# Side-chain fit between a minibinder and a MobA-like protein

How can a helical binder hold on to a surface where nonpolar groups lie scattered among charges? That was the problem posed by this site on a MobA-like NTP transferase domain-containing protein from Pseudomonadota. Its leucines, prolines and alanines offered carbon to bury, but they shared the site with arginines, histidines and acidic residues, which are costly to strip of water without a polar partner.

Target sequence: MGVVLAGGRSSRMGRDKALLHWQGRPLLEHQCATLLAAGVDDVRISGARAHPLAIPDRHPQRGPLGGLSSVVDALGDVALLIVPVDMPRLTPALLARLRTAEACAACVHFADHVLPMRLRVDAETRAALDALMAADDDRARSLRALRQRVGAHALPLSAAETAQLRDCNTQADWDEVQP

Starting minibinder, 94 residues long: SSEKEKVLKKYKKKFIEILKDKKPSQISEAFKEYFKERKKAVKELDKKGFSEEDIYELQSLMDKDFFKLLASKFPKKEEKKKIMKEFAKHNALN

Predicted structure:
């Protein structure tokens, strides 16, 4: 199962980054297509959106962990391949490495990066999510903290692959990555 | 606006007709026909001068309408799973 994390800060700034165009389509749609090309059977979108594939965030303002918790509640125990909406340069080949590497690991990610990630959802993952979501400190709730609780394996990146994880957070960043 | 509502209503009738005689084995075929009509609707809205943002919003509402019709016609759990998978695949191609 592929998941696009499409909730967040860009809508607060008066512009929805997920709807900016990348290579002839909205970034949200691009990321869904990239996940499918990486070999996942299905995709969902984490966020409050008028999209058939959207799973609303039941815990608004709790960051990516709130969105992920809502996805897990809706889908149950599945393997998730999770991408952020703001990494338009991710390729199917790089995501396929993440999907297939270290098949027994609960979580797989690239060195020095939290996202993209593969996450096996099981009883331990659910318990870790529940514990982090129950924390009083909003700042302590993170995908990094989830990764630490479930155990993770980091994959190396080449310089060319590292360039694929460059995010786009401003209009200047967006203009720079356009052809 | 009244123009947006007219287009949504026009195409919803077309979506109902697509599903009229479809069986569960024809869900992929139904999506092929839906995306052909969705493309026509997008071209119509573009010709009328709607912005890309308005067109995407209206497209999303059309997708919701077609999904509701499909879910009503094919309510079984396995049929709903197929509907979601077929939409994701066809949407990625369009």
């Amino acid at each position: 199962m592929g998941v696009v994390l499409a909730g967040g800060r860009s809508s607060r700034m008066g512009r929805d980054k997920a709807l900016l165009h990348w290579q002839g389509r909205p970034l949200l749609e691009h990321q869904c297509a990239t996940l499918l090309a990486a070999g996942v059977d299905d995709v969902r979108i984490s966020g409050a959106r008028a999209h058939p594939l959207a799973i609303p965030d039941r815990h608004p303002q709790r960051g990516p962990l709130g969105g992920l918790s809502s996805v897990v509640d809706a889908l149950g125990d599945v393997a998730l391949l999770i991408v952020p909406v703001d990494m338009p340069r991710l390729t199917p080949a790089l995501l396929a490495r993440l999907r297939t590497a270290e098949a027994c690991a609960a979580c797989v990610h690239f060195a020095d990066h939290v996202l993209p990630m593969r996450l096996r959802v099981d009883a331990e993952t659910r318990a870790a999510l529940d514990a982090l979501m129950a924390a009083d400190d909003d700042r302590a709730r993170s995908l990094r903290a989830l990764r630490q609780r479930v155990g993770a394996h980091a994959l190396p990146l080449s310089a060319a692959e590292t360039a694929q994880l460059r995010d786009c957070n401003t209009q200047a960043d967006w203009d720079e990555v356009q052809p | 606006s009244s123009e947006k509502e007219k287009v949504l209503k026009k195409y919803k009738k077309k979506f109902i007709e697509i599903l009229k005689d479809k069986k569960p084995s024809q869900i992929s075929e139904a999506f092929k026909e839906y995306f052909k009509e969705r493309k026509k609707a997008v071209k119509e809205l573009d010709k009328k001068g709607f912005s890309e943002e308005d067109i995407y919003e209206l497209q999303s509402l059309m997708d919701k309408d077609f999904f509701k019709l499909l879910a009503s016609k094919f309510p079984k759990k396995e049929e709903k799973k197929k509907i979601m998978k077929e939409f994701a695949k066809h949407n990625a191609l369009n």

Every structure and outcome here came from computation, and none was confirmed by experiment.

The binder met the target with its third and fourth helices. Helix 3 reached from the target's His21 and Glu29 to its loop residue Pro52, while helix 4 lay against target residues including Arg25, Glu29, Ala33, Arg44 and Leu53. Each variant was made from, and compared with, the best design up to that point, which we'll call the parent.

## Glu52Ser, Tyr56Val and Lys89Met

With Glu52Ser, Tyr56Val and Lys89Met, the binder was predicted to hold the target far less avidly. On helix 3, Glu52 had rested against the target's His21, while Tyr56 had lain against the target's Leu19, Pro26 and Glu29, hydrogen-bonding to that glutamate. Lys89, on helix 4, had only grazed the target's Leu36.

The variant could not be placed reliably on the target. Valine has neither tyrosine's reach nor its hydroxyl, which made Tyr56Val a plausible suspect, but the three effects could not be separated.

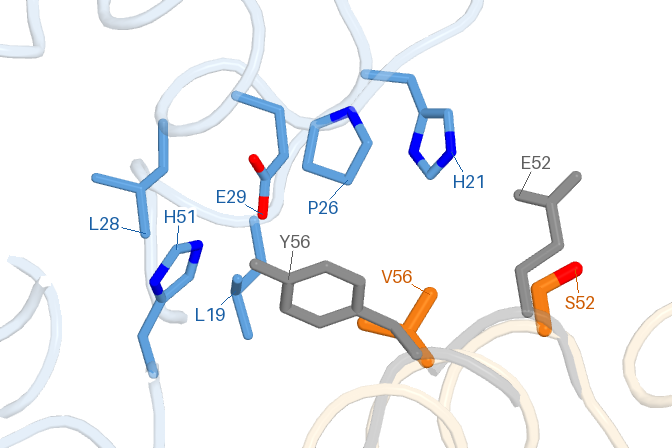
Tyr56Val and Glu52Ser laid onto the parent's pose, with old side chains gray, new ones orange, and target residues, including Leu19, His21, Pro26 and Glu29, blue. Here and below, any dashes link polar atoms that lie close in one sampled model; the text follows the consensus of the predictions, so the two can differ.

## Ser60Phe

Consider Ser60Phe. Relative to the parent, predicted affinity fell sharply. This helix 3 serine had just brushed the target's Ala50, and with phenylalanine no dependable arrangement of the complex emerged. A light contact need not mean spare room, and the ring probably did not fit.

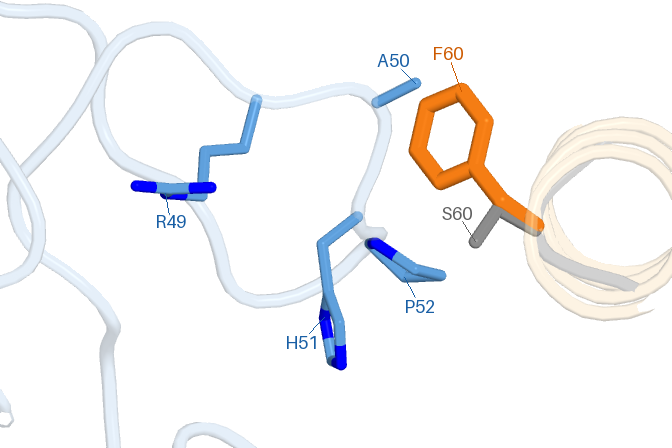
Ser60Phe superimposed on the parent's pose, beside the target's Arg49, Ala50, His51 and Pro52.

## Ala88Val and Asn91Asp

The variant carrying Ala88Val and Asn91Asp was modelled as a much weaker binder than the parent. On helix 4, Ala88 had sat against the target's Leu53, and Asn91 had hydrogen-bonded to the target's Glu29. The new binding geometry was uncertain, so we have only chemistry to go on: aspartate may have repelled Glu29, branched valine may have crowded Leu53, or both.

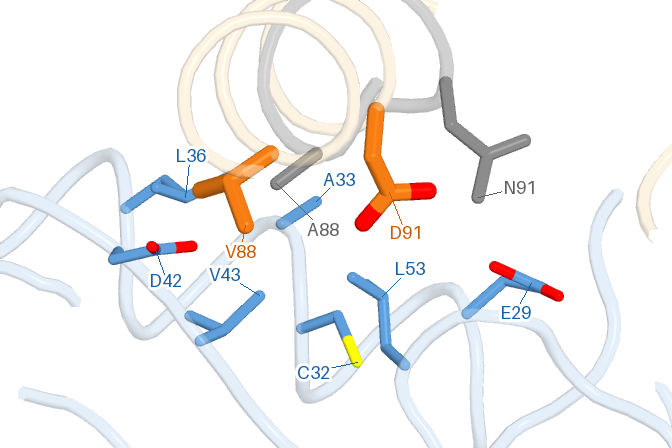
Ala88Val and Asn91Asp laid onto the parent's pose, near the target's Glu29, Ala33, Leu36 and Leu53.

## Phe67Ile

Now take Phe67Ile, which greatly improved predicted binding. At this helix 3 position, both side chains lay against the target's Pro52. The contacts changed elsewhere: the binder's Lys64 settled against the target's Ala50 and Pro52 and hydrogen-bonded to the Ala50 backbone, while the binder's Met84 left the target's Arg44 and Leu53.

One reading is that the aromatic ring had propped the helix away from the loop, and isoleucine allowed a closer fit. This variant became the parent.

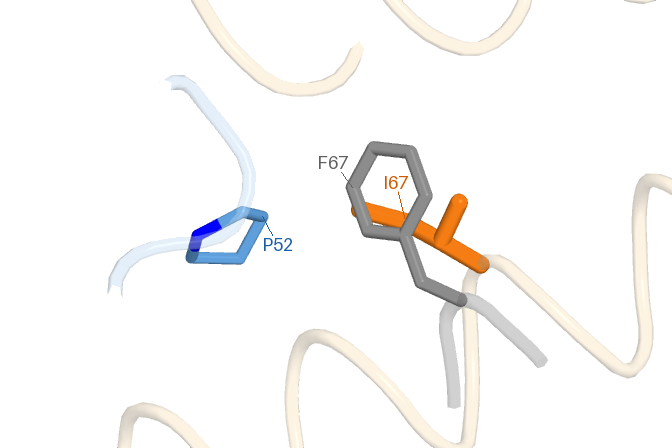
Phe67Ile beside the target's Pro52.

## Tyr56Arg and Ala88Arg

Computed binding by the variant with Tyr56Arg and Ala88Arg trailed far behind that of the parent. The binder's Tyr56 had covered the target's Leu19 and Pro26 and bonded to its Glu29, and the binder's Ala88 had touched the target's Leu53. You might expect arginine at 56 to pair with Glu29, but no trustworthy complex was obtained. Either long, charged side chain could have been a poor match for its nonpolar neighbors.

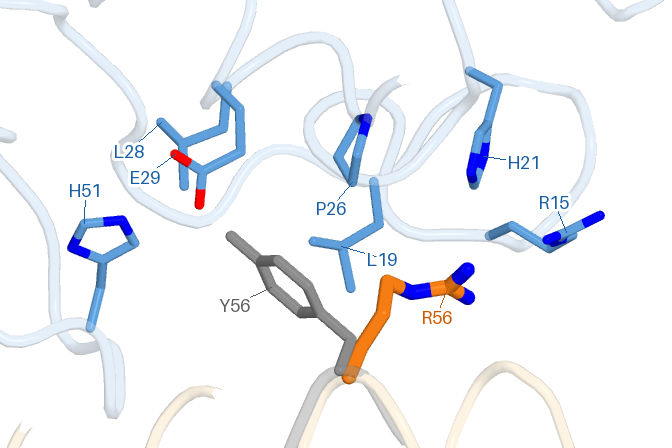
Tyr56Arg superimposed on the parent's pose, among the target's Leu19, His21, Pro26 and Glu29.

## Ile67Val

Under Ile67Val, the modelled interface became neither appreciably stronger nor weaker. Valine, one carbon smaller, still met the target's Pro52. The binder's Lys64 lost its hydrogen bond to the target's Ala50 but reached His51, and the binder's Met84 returned to the target's Arg44 and Leu53. These shifts may have cancelled out, and the parent kept isoleucine.

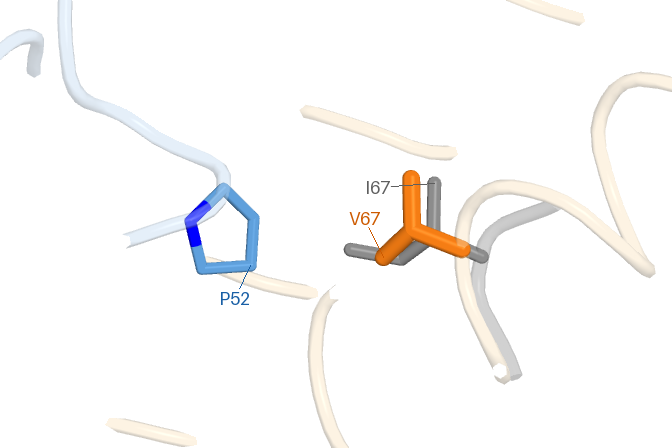
Ile67Val beside the target's Pro52.

## Asp46Glu, Lys64Ile and Phe87Tyr

With Asp46Glu, Lys64Ile and Phe87Tyr, the binder was expected to grip the target more avidly. On helix 3, Ile64 gave up lysine's hydrogen bond but lay along the target's His51 as well as Ala50 and Pro52. On helix 4, Tyr87 kept phenylalanine's contacts with the target's Pro52 and Leu53, and Met84 came to touch that proline too. Binder position 46, on helix 2, had no lasting contact in either form.

Nonpolar cover for the loop is an attractive explanation, although no substitution was tested alone. All three were carried forward.

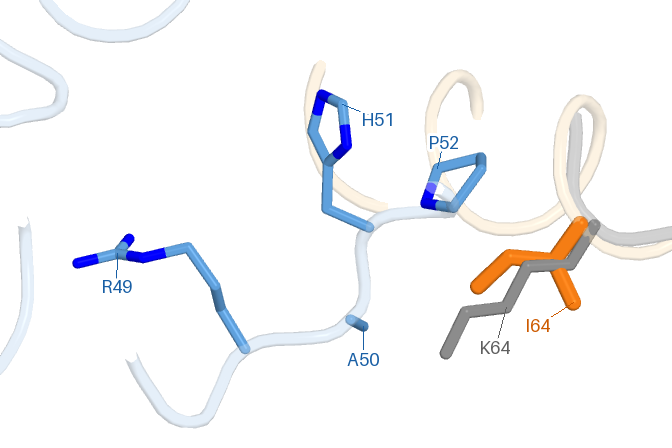
Lys64Ile beside the target's Arg49, Ala50, His51 and Pro52.

## Ile67Val and Lys89Arg

Consider Ile67Val together with Lys89Arg. Relative to the parent, predicted affinity rose. Val67 stayed on the target's Pro52, and Arg89, like the lysine before it, merely skimmed the target's Leu36. The binder's Met84 moved from the target's Pro52 to Arg44 and Leu53.

Valine had made little difference earlier, but the binder around it had since changed, so we cannot simply credit arginine. Both substitutions passed into the parent.

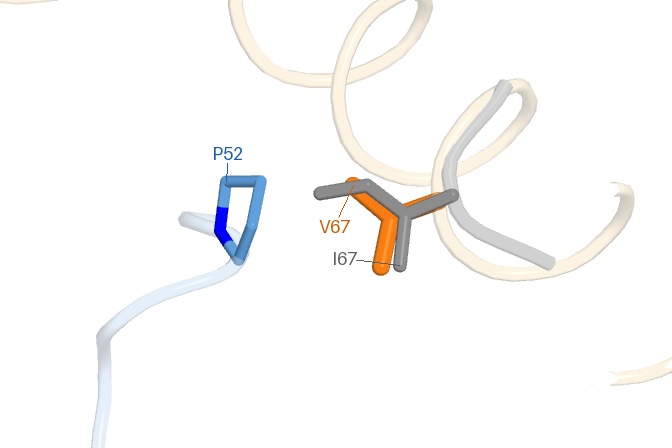
Ile67Val shown with the target's Pro52.

## Val67Trp

The Val67Trp variant was predicted to be a far weaker binder than the parent. Tryptophan touched the target's Pro52 just as valine had, so the contacts alone did not explain the drop. The earlier gain on removing phenylalanine suggested that a bulky ring sat poorly here.

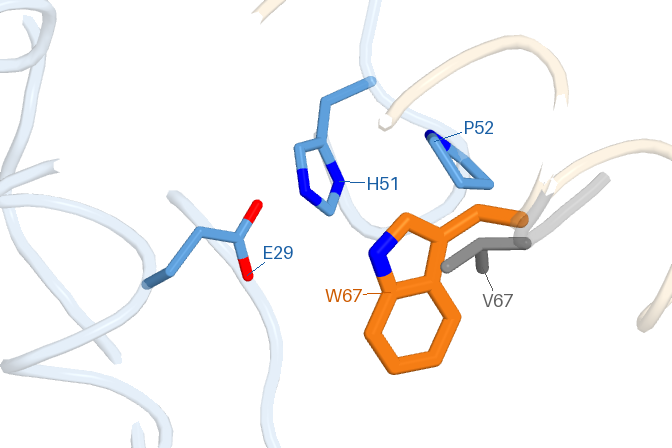
Val67Trp with the parent laid onto the variant's pose, near the target's Glu29, His51 and Pro52.

## Met84Tyr and Asn91Arg

Now take Met84Tyr with Asn91Arg, a pairing that worsened computed binding. On helix 4, Tyr84 retained methionine's contacts with the target's Arg44 and Leu53. Arg91 lay against the target's Glu29, replacing asparagine's hydrogen bond with a salt bridge.

A salt bridge must repay the cost of shedding water and immobilizing a long side chain, and perhaps this one did not. Equally, the rigid tyrosine may have fitted less well than flexible methionine.

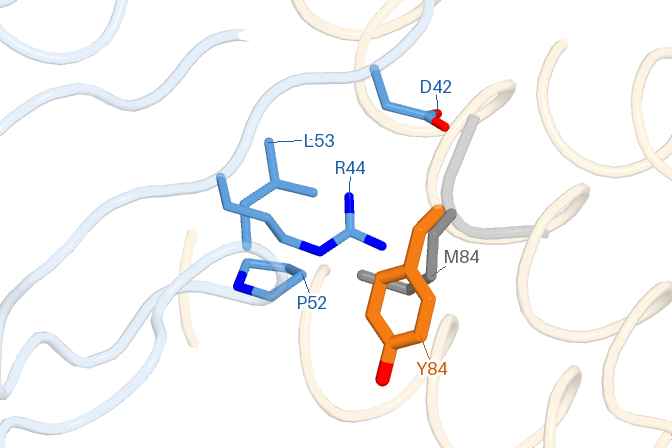
Met84Tyr near the target's Asp42, Arg44, Pro52 and Leu53.

## Ala92Leu and Asn94Leu

Predicted binding by the variant with Ala92Leu and Asn94Leu fell short of the parent's. On helix 4, Leu92 preserved the backbone hydrogen bond to the target's Arg25 but traded the target's Ala33 for Glu29, Cys32 and Leu36. The binder's Leu93 also reached Leu36, while its terminal residue 94 lost a faint touch on Arg25.

Meanwhile, the binder's Tyr56 lost both its packing and its hydrogen bond with Glu29. The new nonpolar contacts may have come at the expense of a more useful interaction.

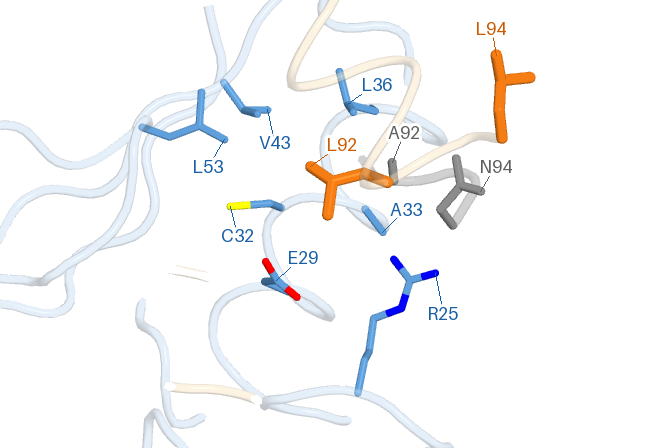
Ala92Leu and Asn94Leu near the target's Arg25, Glu29, Cys32, Ala33 and Leu36.

## Ala88Ile

Under Ala88Ile, the modelled interface became weaker. Alanine had touched only the target's Leu53, whereas isoleucine also reached Leu36, Asp42 and Val43. But along the same binder helix, Met84 lost the target's Arg44 and Leu53, and Lys85 lost the target's Asp42. The larger side chain seemed to act as a wedge, gaining contacts while lifting its neighbors away.

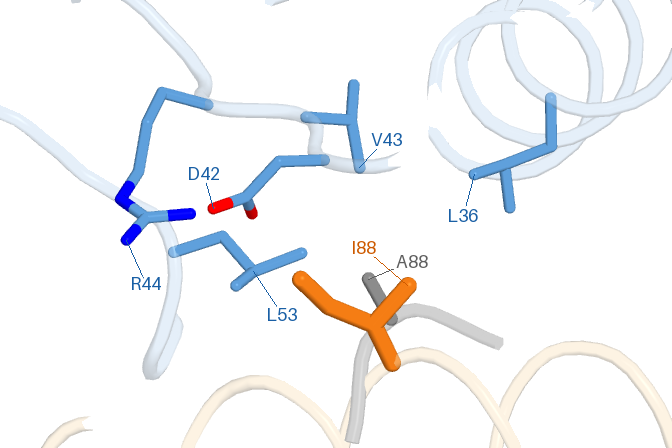
Ala88Ile among the target's Leu36, Asp42, Val43, Arg44 and Leu53.

## Glu52Lys and Ile64Phe

With Glu52Lys and Ile64Phe, the binder was predicted to engage the target far less avidly. Lys52 still leaned on the target's His21 but lacked the hydrogen bond that glutamate made to it in the parent. Phe64 kept the target's His51 and Pro52 but lost Ala50, and the binder's Met84 picked up Pro52. The charge reversal, the added bulk, or both could have been responsible.

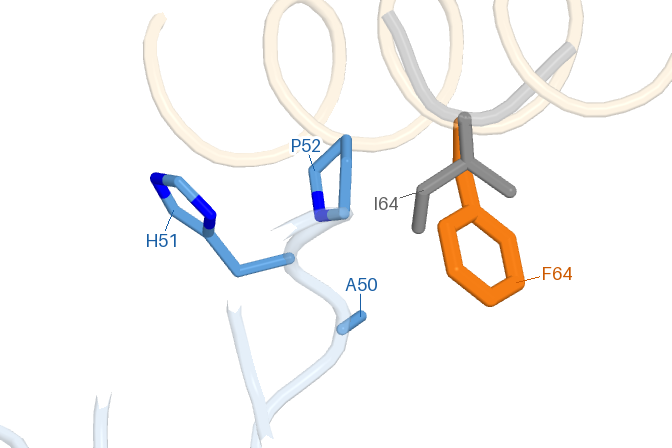
Ile64Phe beside the target's Ala50, His51 and Pro52.

## Val67Phe

Consider Val67Phe, which restored the starting residue. Relative to the parent, computed affinity dropped steeply. Contact with the target's Pro52 persisted, so once again the explanation had to be inferred from shape. Every residue tried at 67 touched that proline, but the compact aliphatic ones apparently fitted it much better than the aromatics.

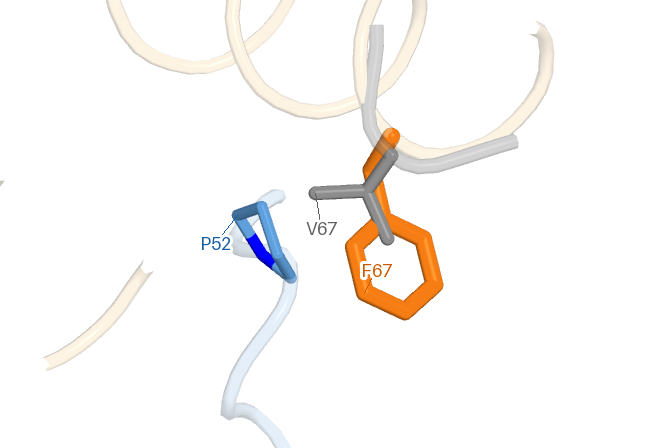
Val67Phe beside the target's Pro52.

## Glu53Val, Arg89Glu and Asn94Leu

The variant combining Glu53Val, Arg89Glu and Asn94Leu was modelled as a weaker binder than the parent. On helix 3, Val53 lost glutamate's glancing contact with the target's Arg15. Glu89 grazed the target's Asp41 as well as Leu36, and Leu94 made a backbone hydrogen bond to the target's Arg25. The binder's Lys85 parted from the target's Asp42. Repulsion between Glu89 and those aspartates was plausible, though never isolated.

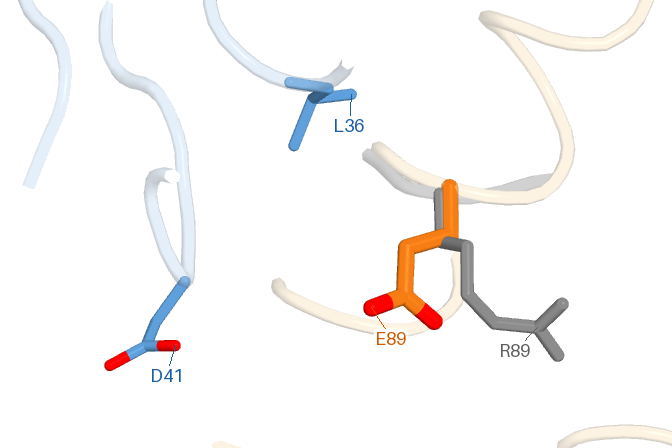
Arg89Glu near the target's Leu36 and Asp41.

## The design with Asp46Glu, Lys64Ile, Phe67Val, Phe87Tyr and Lys89Arg

The best design overall was the parent established by Ile67Val and Lys89Arg. Its interface was modelled with confidence, and its predicted binding far surpassed that of the starting design.

Final sequence: SSEKEKVLKKYKKKFIEILKDKKPSQISEAFKEYFKERKKAVKELEKKGFSEEDIYELQSLMDIDFVKLLASKFPKKEEKKKIMKEYARHNALN

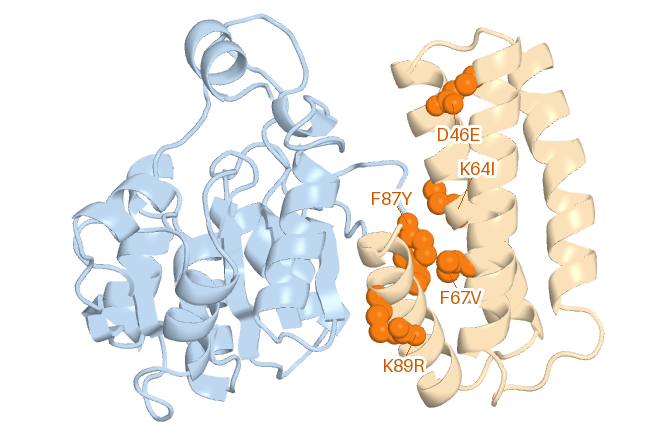
The whole final complex, with the target pale blue, the binder pale orange, and side chains that differ from the start as orange spheres.

So what did this target want? The predictions favored a close nonpolar fit around its loop from Ala50 to Leu53. The clearest preference was for valine or isoleucine at binder position 67. Around it, the favored binder placed Asp63, Ile64, flexible Met84, aromatic Tyr87 and small Ala88 against the loop, with Lys85 beside the target's Asp42.

Elsewhere, the predictions favored keeping the binder's polar partners: Glu52 for the target's His21, Tyr56 and Asn91 for its Glu29, and the backbone of Ala92 for its Arg25. Those preferences were less certain, because they rested on combined substitutions, as did the case against an acid at binder position 89.

Above all, they favored avoiding excess bulk on the binder: phenylalanine at 60, phenylalanine or tryptophan at 67, and isoleucine at 88.